Mutating a minibinder against a DUF4440 protein

The target is a DUF4440 domain-containing protein from Pseudohongiella, possibly a single domain of it.

Target sequence: MFESVVMLEIELHDPSVRRNIARLEELLHDDFIEIGRSGAIYDKQQVMSLLMSAAPVDVVSQDYVEHLAGDDLMLITYRSAHVDSEGVLTNFARRSSLWQQSGSGWRLRFHQGTPTDAFDKNKT

Starting binder sequence: SEAEEAARLRRQRALSQLESALDSVKRRRDERKERGDGEDDEEELDRLEEAIEALEDAIATLRDMLNFPPKPPSHFEQQ

This is the structural model for those sequences.
Amino acid sequence: MFESVVMLEIELHDPSVRRNIARLEELLHDDFIEIGRSGAIYDKQQVMSLLMSAAPVDVVSQDYVEHLAGDDLMLITYRSAHVDSEGVLTNFARRSSLWQQSGSGWRLRFHQGTPTDAFDKNKT
Amino acid sequence: SEAEEAARLRRQRALSQLESALDSVKRRRDERKERGDGEDDEEELDRLEEAIEALEDAIATLRDMLNFPPKPPSHFEQQ
Repeated sequence: MFESVVMLEIELHDPSVRRNIARLEELLHDDFIEIGRSGAIYDKQQVMSLLMSAAPVDVVSQDYVEHLAGDDLMLITYRSAHVDSEGVLTNFARRSSLWQQSGSGWRLRFHQGTPTDAFDKNKT
Repeated sequence: SEAEEAARLRRQRALSQLESALDSVKRRRDERKERGDGEDDEEELDRLEEAIEALEDAIATLRDMLNFPPKPPSHFEQQ
């Protein structure tokens, strides 16, 4: 089955995937590191614990760009926001993810979110 | 402690990989500039420059954290 890293990134935004420990274990590299919008740093187990304990949130993501960053490395960048219970976009961020190919699949090796100015959701 | 050292080593490995990624993207940017032939190259060069900036920001952030370790998180952030 052929999948792109953008599709995998979007999968990680799905609340049902975020509650699925087995799937998170498959998608996150064992050495995974994330830098959150506050500048706090998390490893794989900390991120999985956060996702399992957090209230579900809807994520919008757009403006994806992919770059080969090595033979087995793909960098993607995009913008994201959360959609609150009233449909309002909040927590606007610029995101960078480094995906590493491992055997037959890709695993997220690094992720960073940085606060950014508000933006409009793409219409299409 | 062993936990603190393991965390530091994970950050160091991430930094090294980001640096390798940055070098790779810079080589593509430089190769594209040498072959440059119009508006399509200009748009691709813009995208490559954005990727370089993102990688440089990530590297700078990790280097700073390696020099000034972050305090433990007091509240979890939602992604």

All structures and binding effects described here come from computation, and none has been measured.

What does R28W do? Arg28, in the binder's first helix, hydrogen bonds to the backbone of the target's Leu68. The mutant is predicted to bind far more weakly, and the parent sequence is kept. The model finds no reliable placement for it. Tryptophan probably cannot reproduce the bond that arginine makes with its long, flexible side chain.

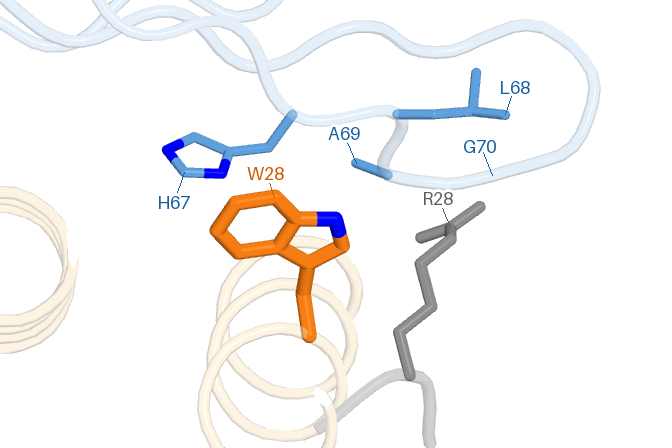
R28W near the target's His67, Leu68, Ala69 and Gly70, with the old side chain gray, the new one orange and target residues blue. Only one of the repeated predictions is pictured each time, with dashes for its possible hydrogen bonds; some don't hold up in repeat predictions, and the text doesn't count them.

How does L55Q fare? Leu55, in the binder's second helix, rests against the target's Leu75. The mutation is expected to hurt badly and is dropped. The complex becomes uncertain, plausibly because a polar amide is a poor partner for the target's oily leucine.

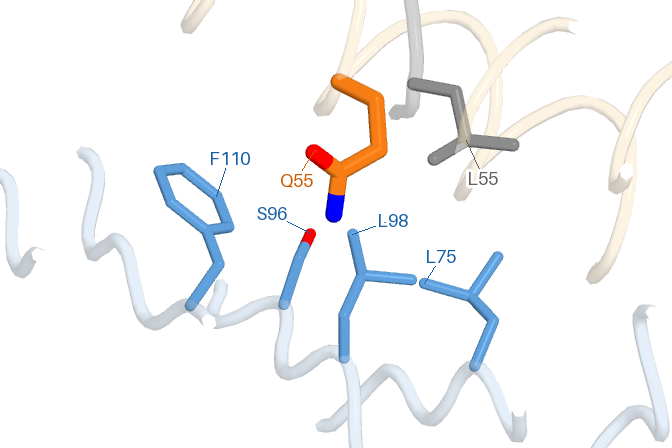
L55Q with the target's Leu75, Ser96, Leu98 and Phe110.

What happens with D57E? Asp57, also in the second helix, only grazes the target's Gln112. Predicted binding is essentially unchanged, so aspartate stays. The longer glutamate reaches the target's Thr114 and hydrogen bonds to it, but that bond may be worth little more than the bonds to water it replaces.

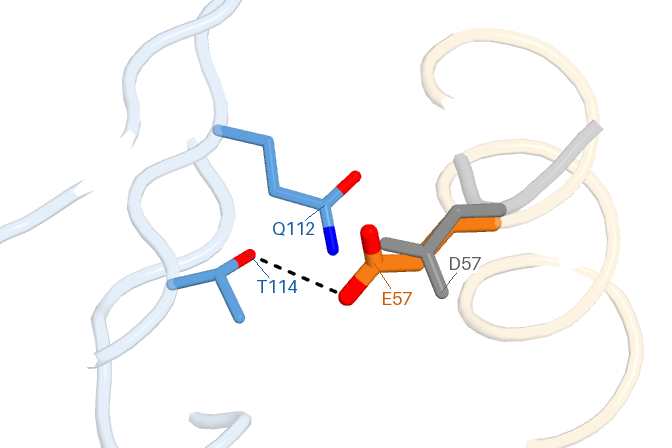
D57E beside the target's Gln112 and Thr114.

And A21M? Ala21, in the first helix, lightly brushes the target's Ala69 and Leu98. By the model, this mutant is much less likely to bind, and it is set aside. No dependable bound arrangement emerges. Light contact need not mean spare room, and methionine may be too large to fit between helix and target.

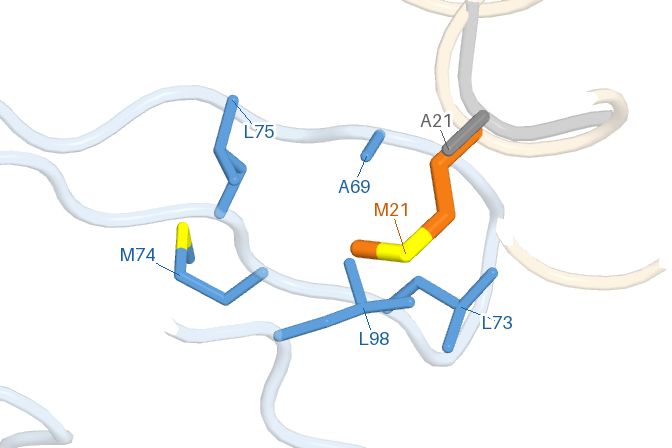
A21M laid onto the parent's pose, near the target's Ala69, Leu73, Leu75 and Leu98.

What comes of R13K+R28N? Both sit in the first helix. Arg13 forms a salt bridge with the target's Asp31, close to the target's similarly charged Arg109, while Arg28 bonds to the target's Leu68 backbone. Predicted binding is far weaker, and neither mutation is kept. The model cannot settle on a pose. Lysine retains the charge, whereas asparagine loses both charge and reach, so suspicion falls on position 28, as with R28W, though the effects cannot be separated.

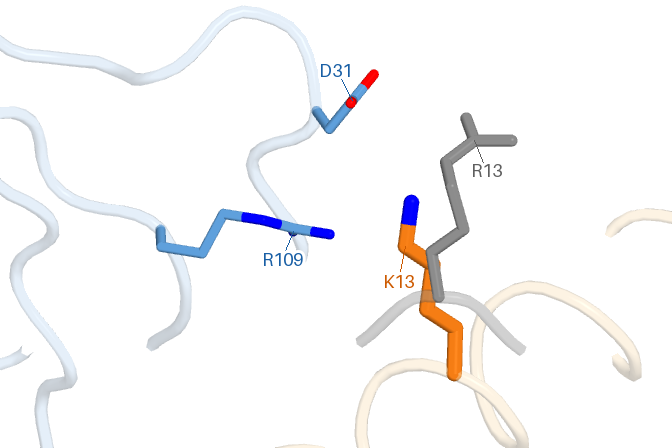
R13K, one of the paired mutations, near the target's Asp31 and Arg109.

Does L62I make a difference? Leu62, in the second helix, just reaches the target's Ile41. The mutant is predicted to bind about as well as the parent sequence, which stands. Ile62 nestles against the target's Ile35, but the binder's Arg11 and Met65 lose contact with the target's Ile41 and Gly39, respectively. The gain and losses may cancel.

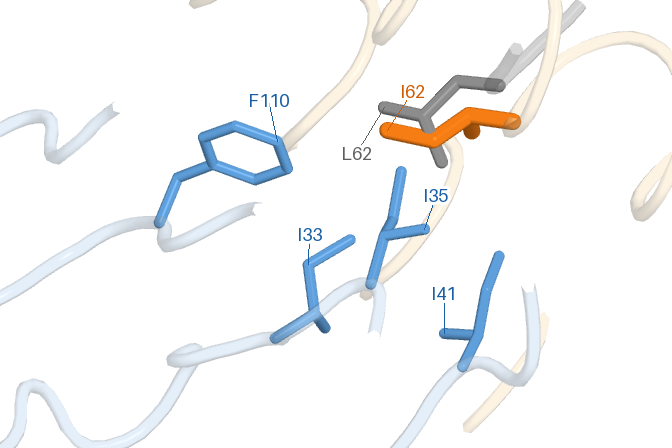
L62I among the target's Ile33, Ile35, Ile41 and Phe110.

What about P73D? Pro73, in the loop after the binder's second helix, lies against the target's Tyr42. This mutant is predicted to bind much more weakly and is discarded. Asp73 makes no lasting contact, and the binder's Gln17 loses its hydrogen bond to the target's Gln100. Proline likely both stiffens the loop and gives the aromatic ring a nonpolar partner, and aspartate does neither.

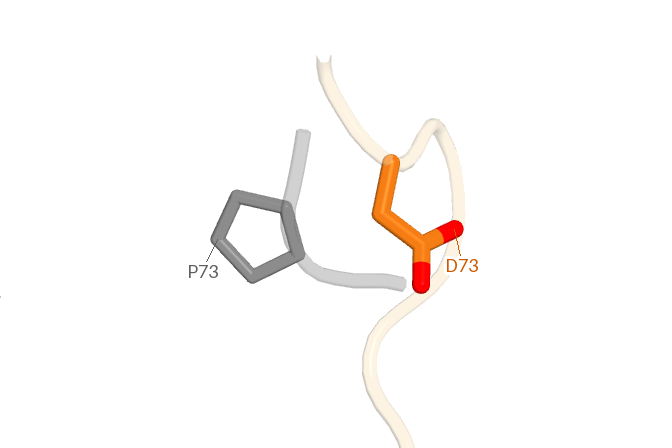
P73D with the old binder laid onto the new pose, and no target residue close enough to draw.

How does the model respond to R47F? Arg47, in the second helix, leans on the target's Val65 and has a backbone hydrogen bond with its His67. The mutation is expected to hurt and is not retained. Phe47 keeps the Val65 contact but not the bond. The target's His67 leaves the binder's Ala51 for its Ser24, Val25 and Arg28, and Arg28 no longer bonds to the target's Leu68. The ring seems to disturb this whole edge of the interface.

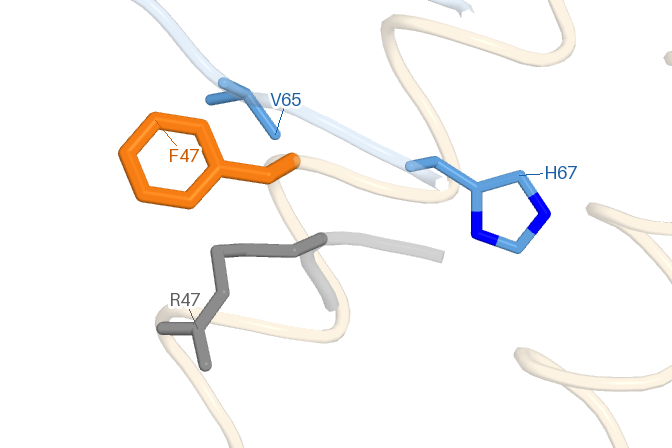
R47F next to the target's Val65 and His67.

Where does T61S+Q78S lead? Thr61, in the second helix, touches the target's Ile35. Gln78, in the binder's tail, skims the target's Arg37, Ala54, Ala55, Val57 and His82. The mutant is predicted to bind more tightly and becomes the parent sequence. Ser61 hydrogen bonds to the target's Gln112, Ser78 faintly contacts its Glu34, and the binder's Arg13 is no longer close to the target's positive Arg109. The new bond and eased repulsion may both contribute, but neither mutation can be credited alone.

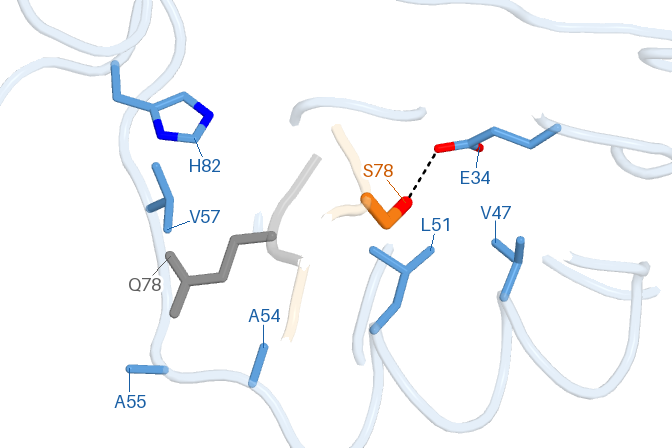
Q78S, one of the paired mutations, with the target's Glu34, Ala54, Ala55, Val57 and His82.

Does L48N matter? Leu48, in the second helix, has only a glancing contact with the target's His67. Predicted binding hardly moves, and leucine remains. Asn48 has no persistent partner on the target, which suggests that this position contributes little to the interface.

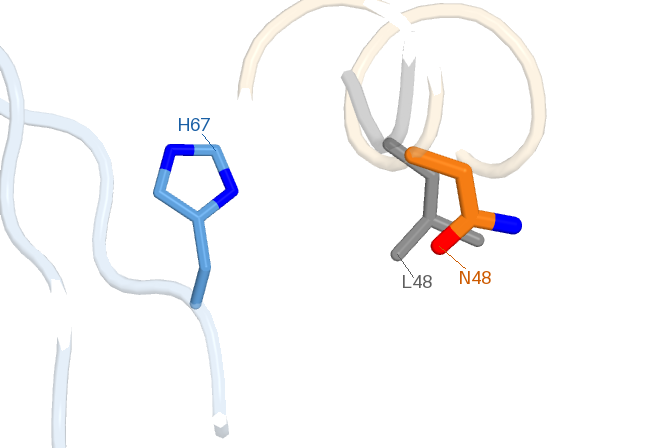
L48N near the target's His67.

What is the effect of L62N? In the current parent sequence, Leu62 lightly touches the target's Ile35 and Ile41. The model makes this mutant far less likely to bind, so it goes no further. Asn62 sits against Ile35, and the binder's Ala14 and Pro70 gain contacts, but its Arg10 and Gln17 stop packing against the target's Asp31 and Leu73, respectively. Since isoleucine is tolerated here, the likely problem is a polar amide in nonpolar surroundings.

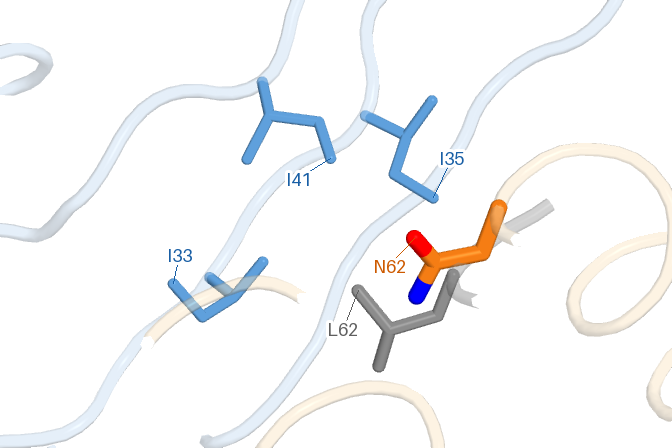
L62N with the target's Ile33, Ile35 and Ile41.

How does A21L+Q79T turn out? The binder's Ala21 sits at the fringe of the target's Ala69, Leu73 and Leu98, and Gln79, its C-terminal residue, rests on the target's His111. Together the mutations are expected to hurt severely, and both are dropped. The binder's position cannot be predicted with confidence. Crowding at position 21 would agree with A21M, though the shorter threonine could share the blame.

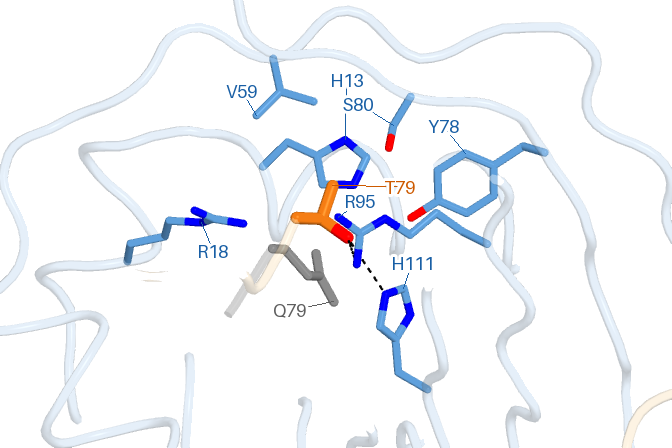
Q79T, one of the paired mutations, near the target's His13, Arg18, Arg95 and His111.

What does A58V bring? Ala58, in the second helix, lies against the target's Phe110. Predicted binding is much weaker, and alanine is kept. No trustworthy complex forms in the model. Valine branches right beside the backbone, so it may hold the helix away from the target's strands, and it also suits a helix less well.

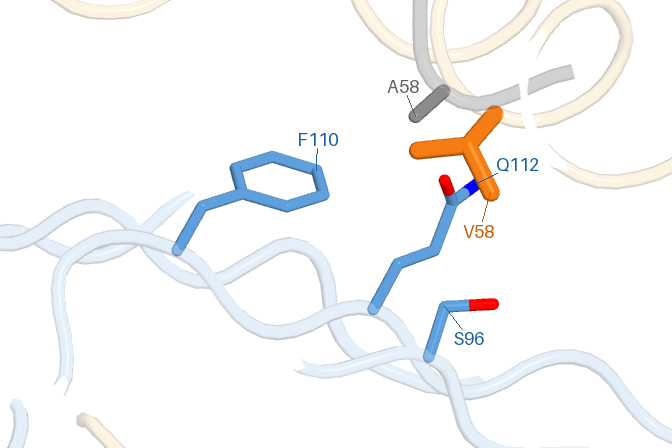
A58V laid onto the parent's pose, by the target's Ser96, Phe110 and Gln112.

What follows from R11K+L18Q? In the first helix, Arg11 lies across the target's Ile33 and Ile41, and Leu18 meets its Phe110. The mutant is far less likely to bind, by the model, and the parent sequence stays. Its placement is unresolved. Lysine lacks arginine's flat end group, and glutamine brings polarity to an aromatic contact, so either or both could be responsible.

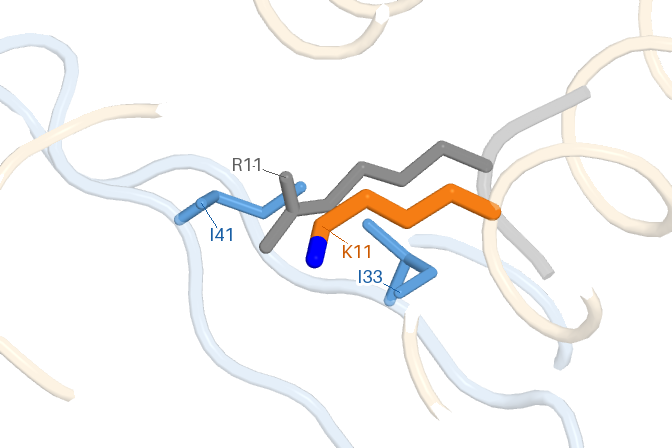
R11K, one of the paired mutations, beside the target's Ile33 and Ile41.

How does D57Y compare? The binder's Asp57 still makes only marginal contact with the target's Gln112. Predicted binding is stronger, and this mutant becomes the parent sequence. Tyr57 lies over the target's Gln112 and Thr114, and the binder's Gln79 gains a hydrogen bond to the target's His111. Given that glutamate changes little here, covering this surface with a broad, uncharged ring appears to matter more than simply reaching it.

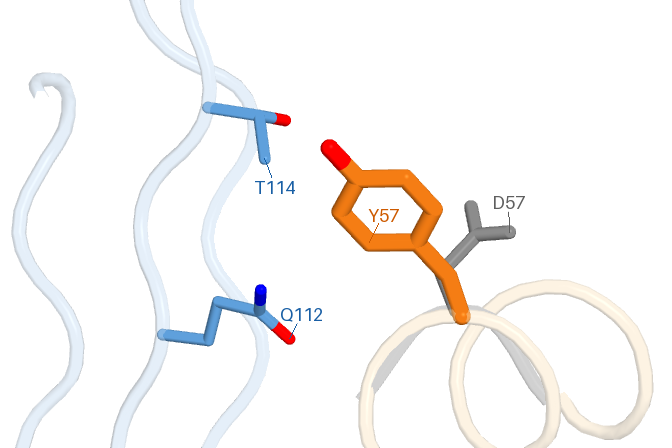
D57Y with the target's Gln112 and Thr114.

What happens with R10L? Arg10, in the first helix, touches the target's Asp31 and forms a salt bridge with its Asp43. The mutant is predicted to bind more weakly and is not adopted. Leu10 contacts the target's Asp31 and Ile33 but cannot pair with a charge. The binder's Arg28 gains packing against the target's Leu68, while Ser24 loses the target's Ala69 and Gln79 its bond to the target's His111. Nonpolar contact seems a poor trade for a salt bridge in this acidic patch.

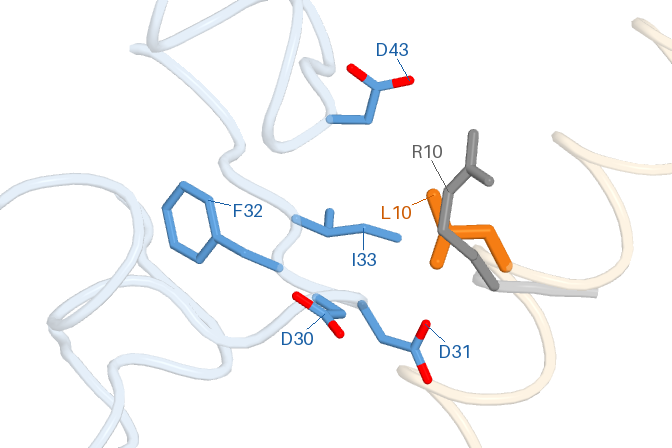
R10L near the target's Asp30, Asp31, Ile33 and Asp43.

What about A58M+L62I? The binder's Ala58 and Leu62 both now press on the target's Phe110, and Leu62 also meets its Ile35. The pair is expected to hurt greatly and is left behind. Met58 contacts the target's Ser96, Phe110 and Gln112, while Ile62 keeps only Phe110. The binder's Ser61 loses its bond to the target's Gln112, and Met65 and Ser24 lose contacts too. Crowding by methionine is the likelier cause, since A58V also fares badly and L62I alone is neutral, albeit in an earlier parent sequence.

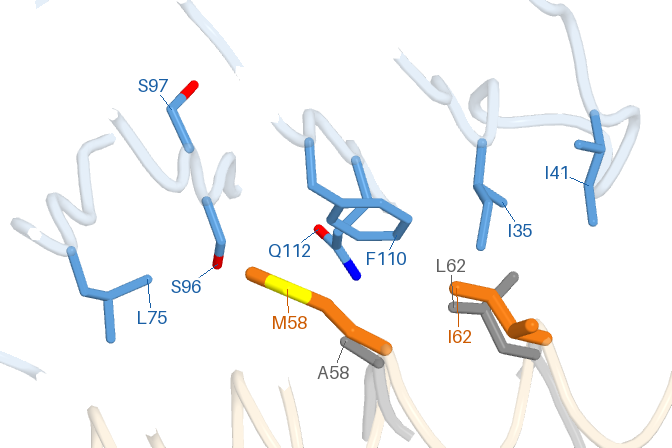
A58M+L62I with the target's Ile35, Ser96, Phe110 and Gln112.

Does F76Y change anything? Phe76, in the binder's tail, rests on Leu50 in a target helix. The mutant is about as likely to bind, by the model, so phenylalanine stays. Tyr76 hydrogen bonds to the target's Glu34 and contacts its Tyr42, Val47, Leu50 and Leu51. The binder's Glu77 also gains contacts, while Gln79 loses its bond to the target's His111. The contacts do not explain why this richer interface brings no predicted gain.

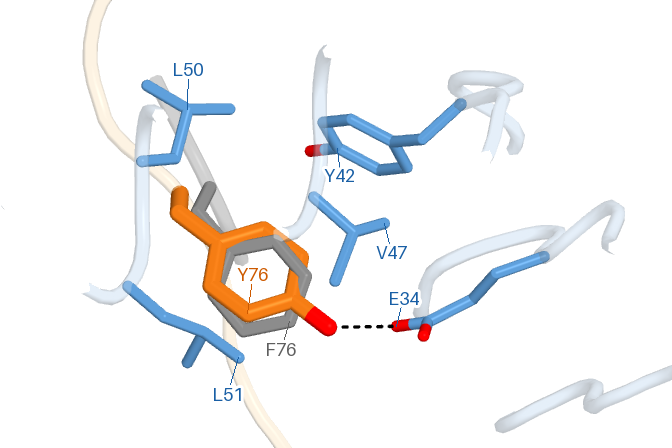
F76Y among the target's Glu34, Tyr42, Val47, Leu50 and Leu51.

The best design overall carries T61S+Q78S and D57Y. It is predicted to bind more tightly than the starting binder, with a confidently modelled interface.

Final binder sequence: SEAEEAARLRRQRALSQLESALDSVKRRRDERKERGDGEDDEEELDRLEEAIEALEYAIASLRDMLNFPPKPPSHFESQ

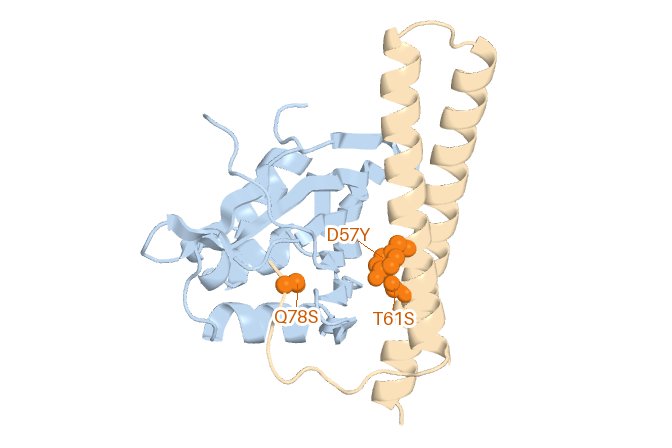
The whole final complex, with the target pale blue, the binder pale orange and side chains that differ from the start as orange spheres.

What, then, does this target want from a binder? The predictions favor two helices with a close, nonpolar fit against its strands. The binder's Leu55 meets the target's Leu75, and leucine or isoleucine at 62 lies by the target's Ile35, with polar amides disfavored at both. The binder's Leu18 probably plays a similar part against the target's Phe110. Positions 21 and 58 are best left as alanine, since every mutant with a larger residue there has much weaker predicted binding.

Around that core, the model favors arginine at 10 for the target's Asp43, at 28 for its Leu68 backbone and, over phenylalanine, at 47. Tyrosine at 57 covers the target's Gln112 and Thr114, and serines at 61 and 78 are favored as a pair. In the tail, the predictions prefer proline at 73 against the target's Tyr42 and accept phenylalanine or tyrosine at 76. They weigh against crowding the helices or removing the arginine anchors, and an added hydrogen bond or contact does not by itself promise stronger predicted binding.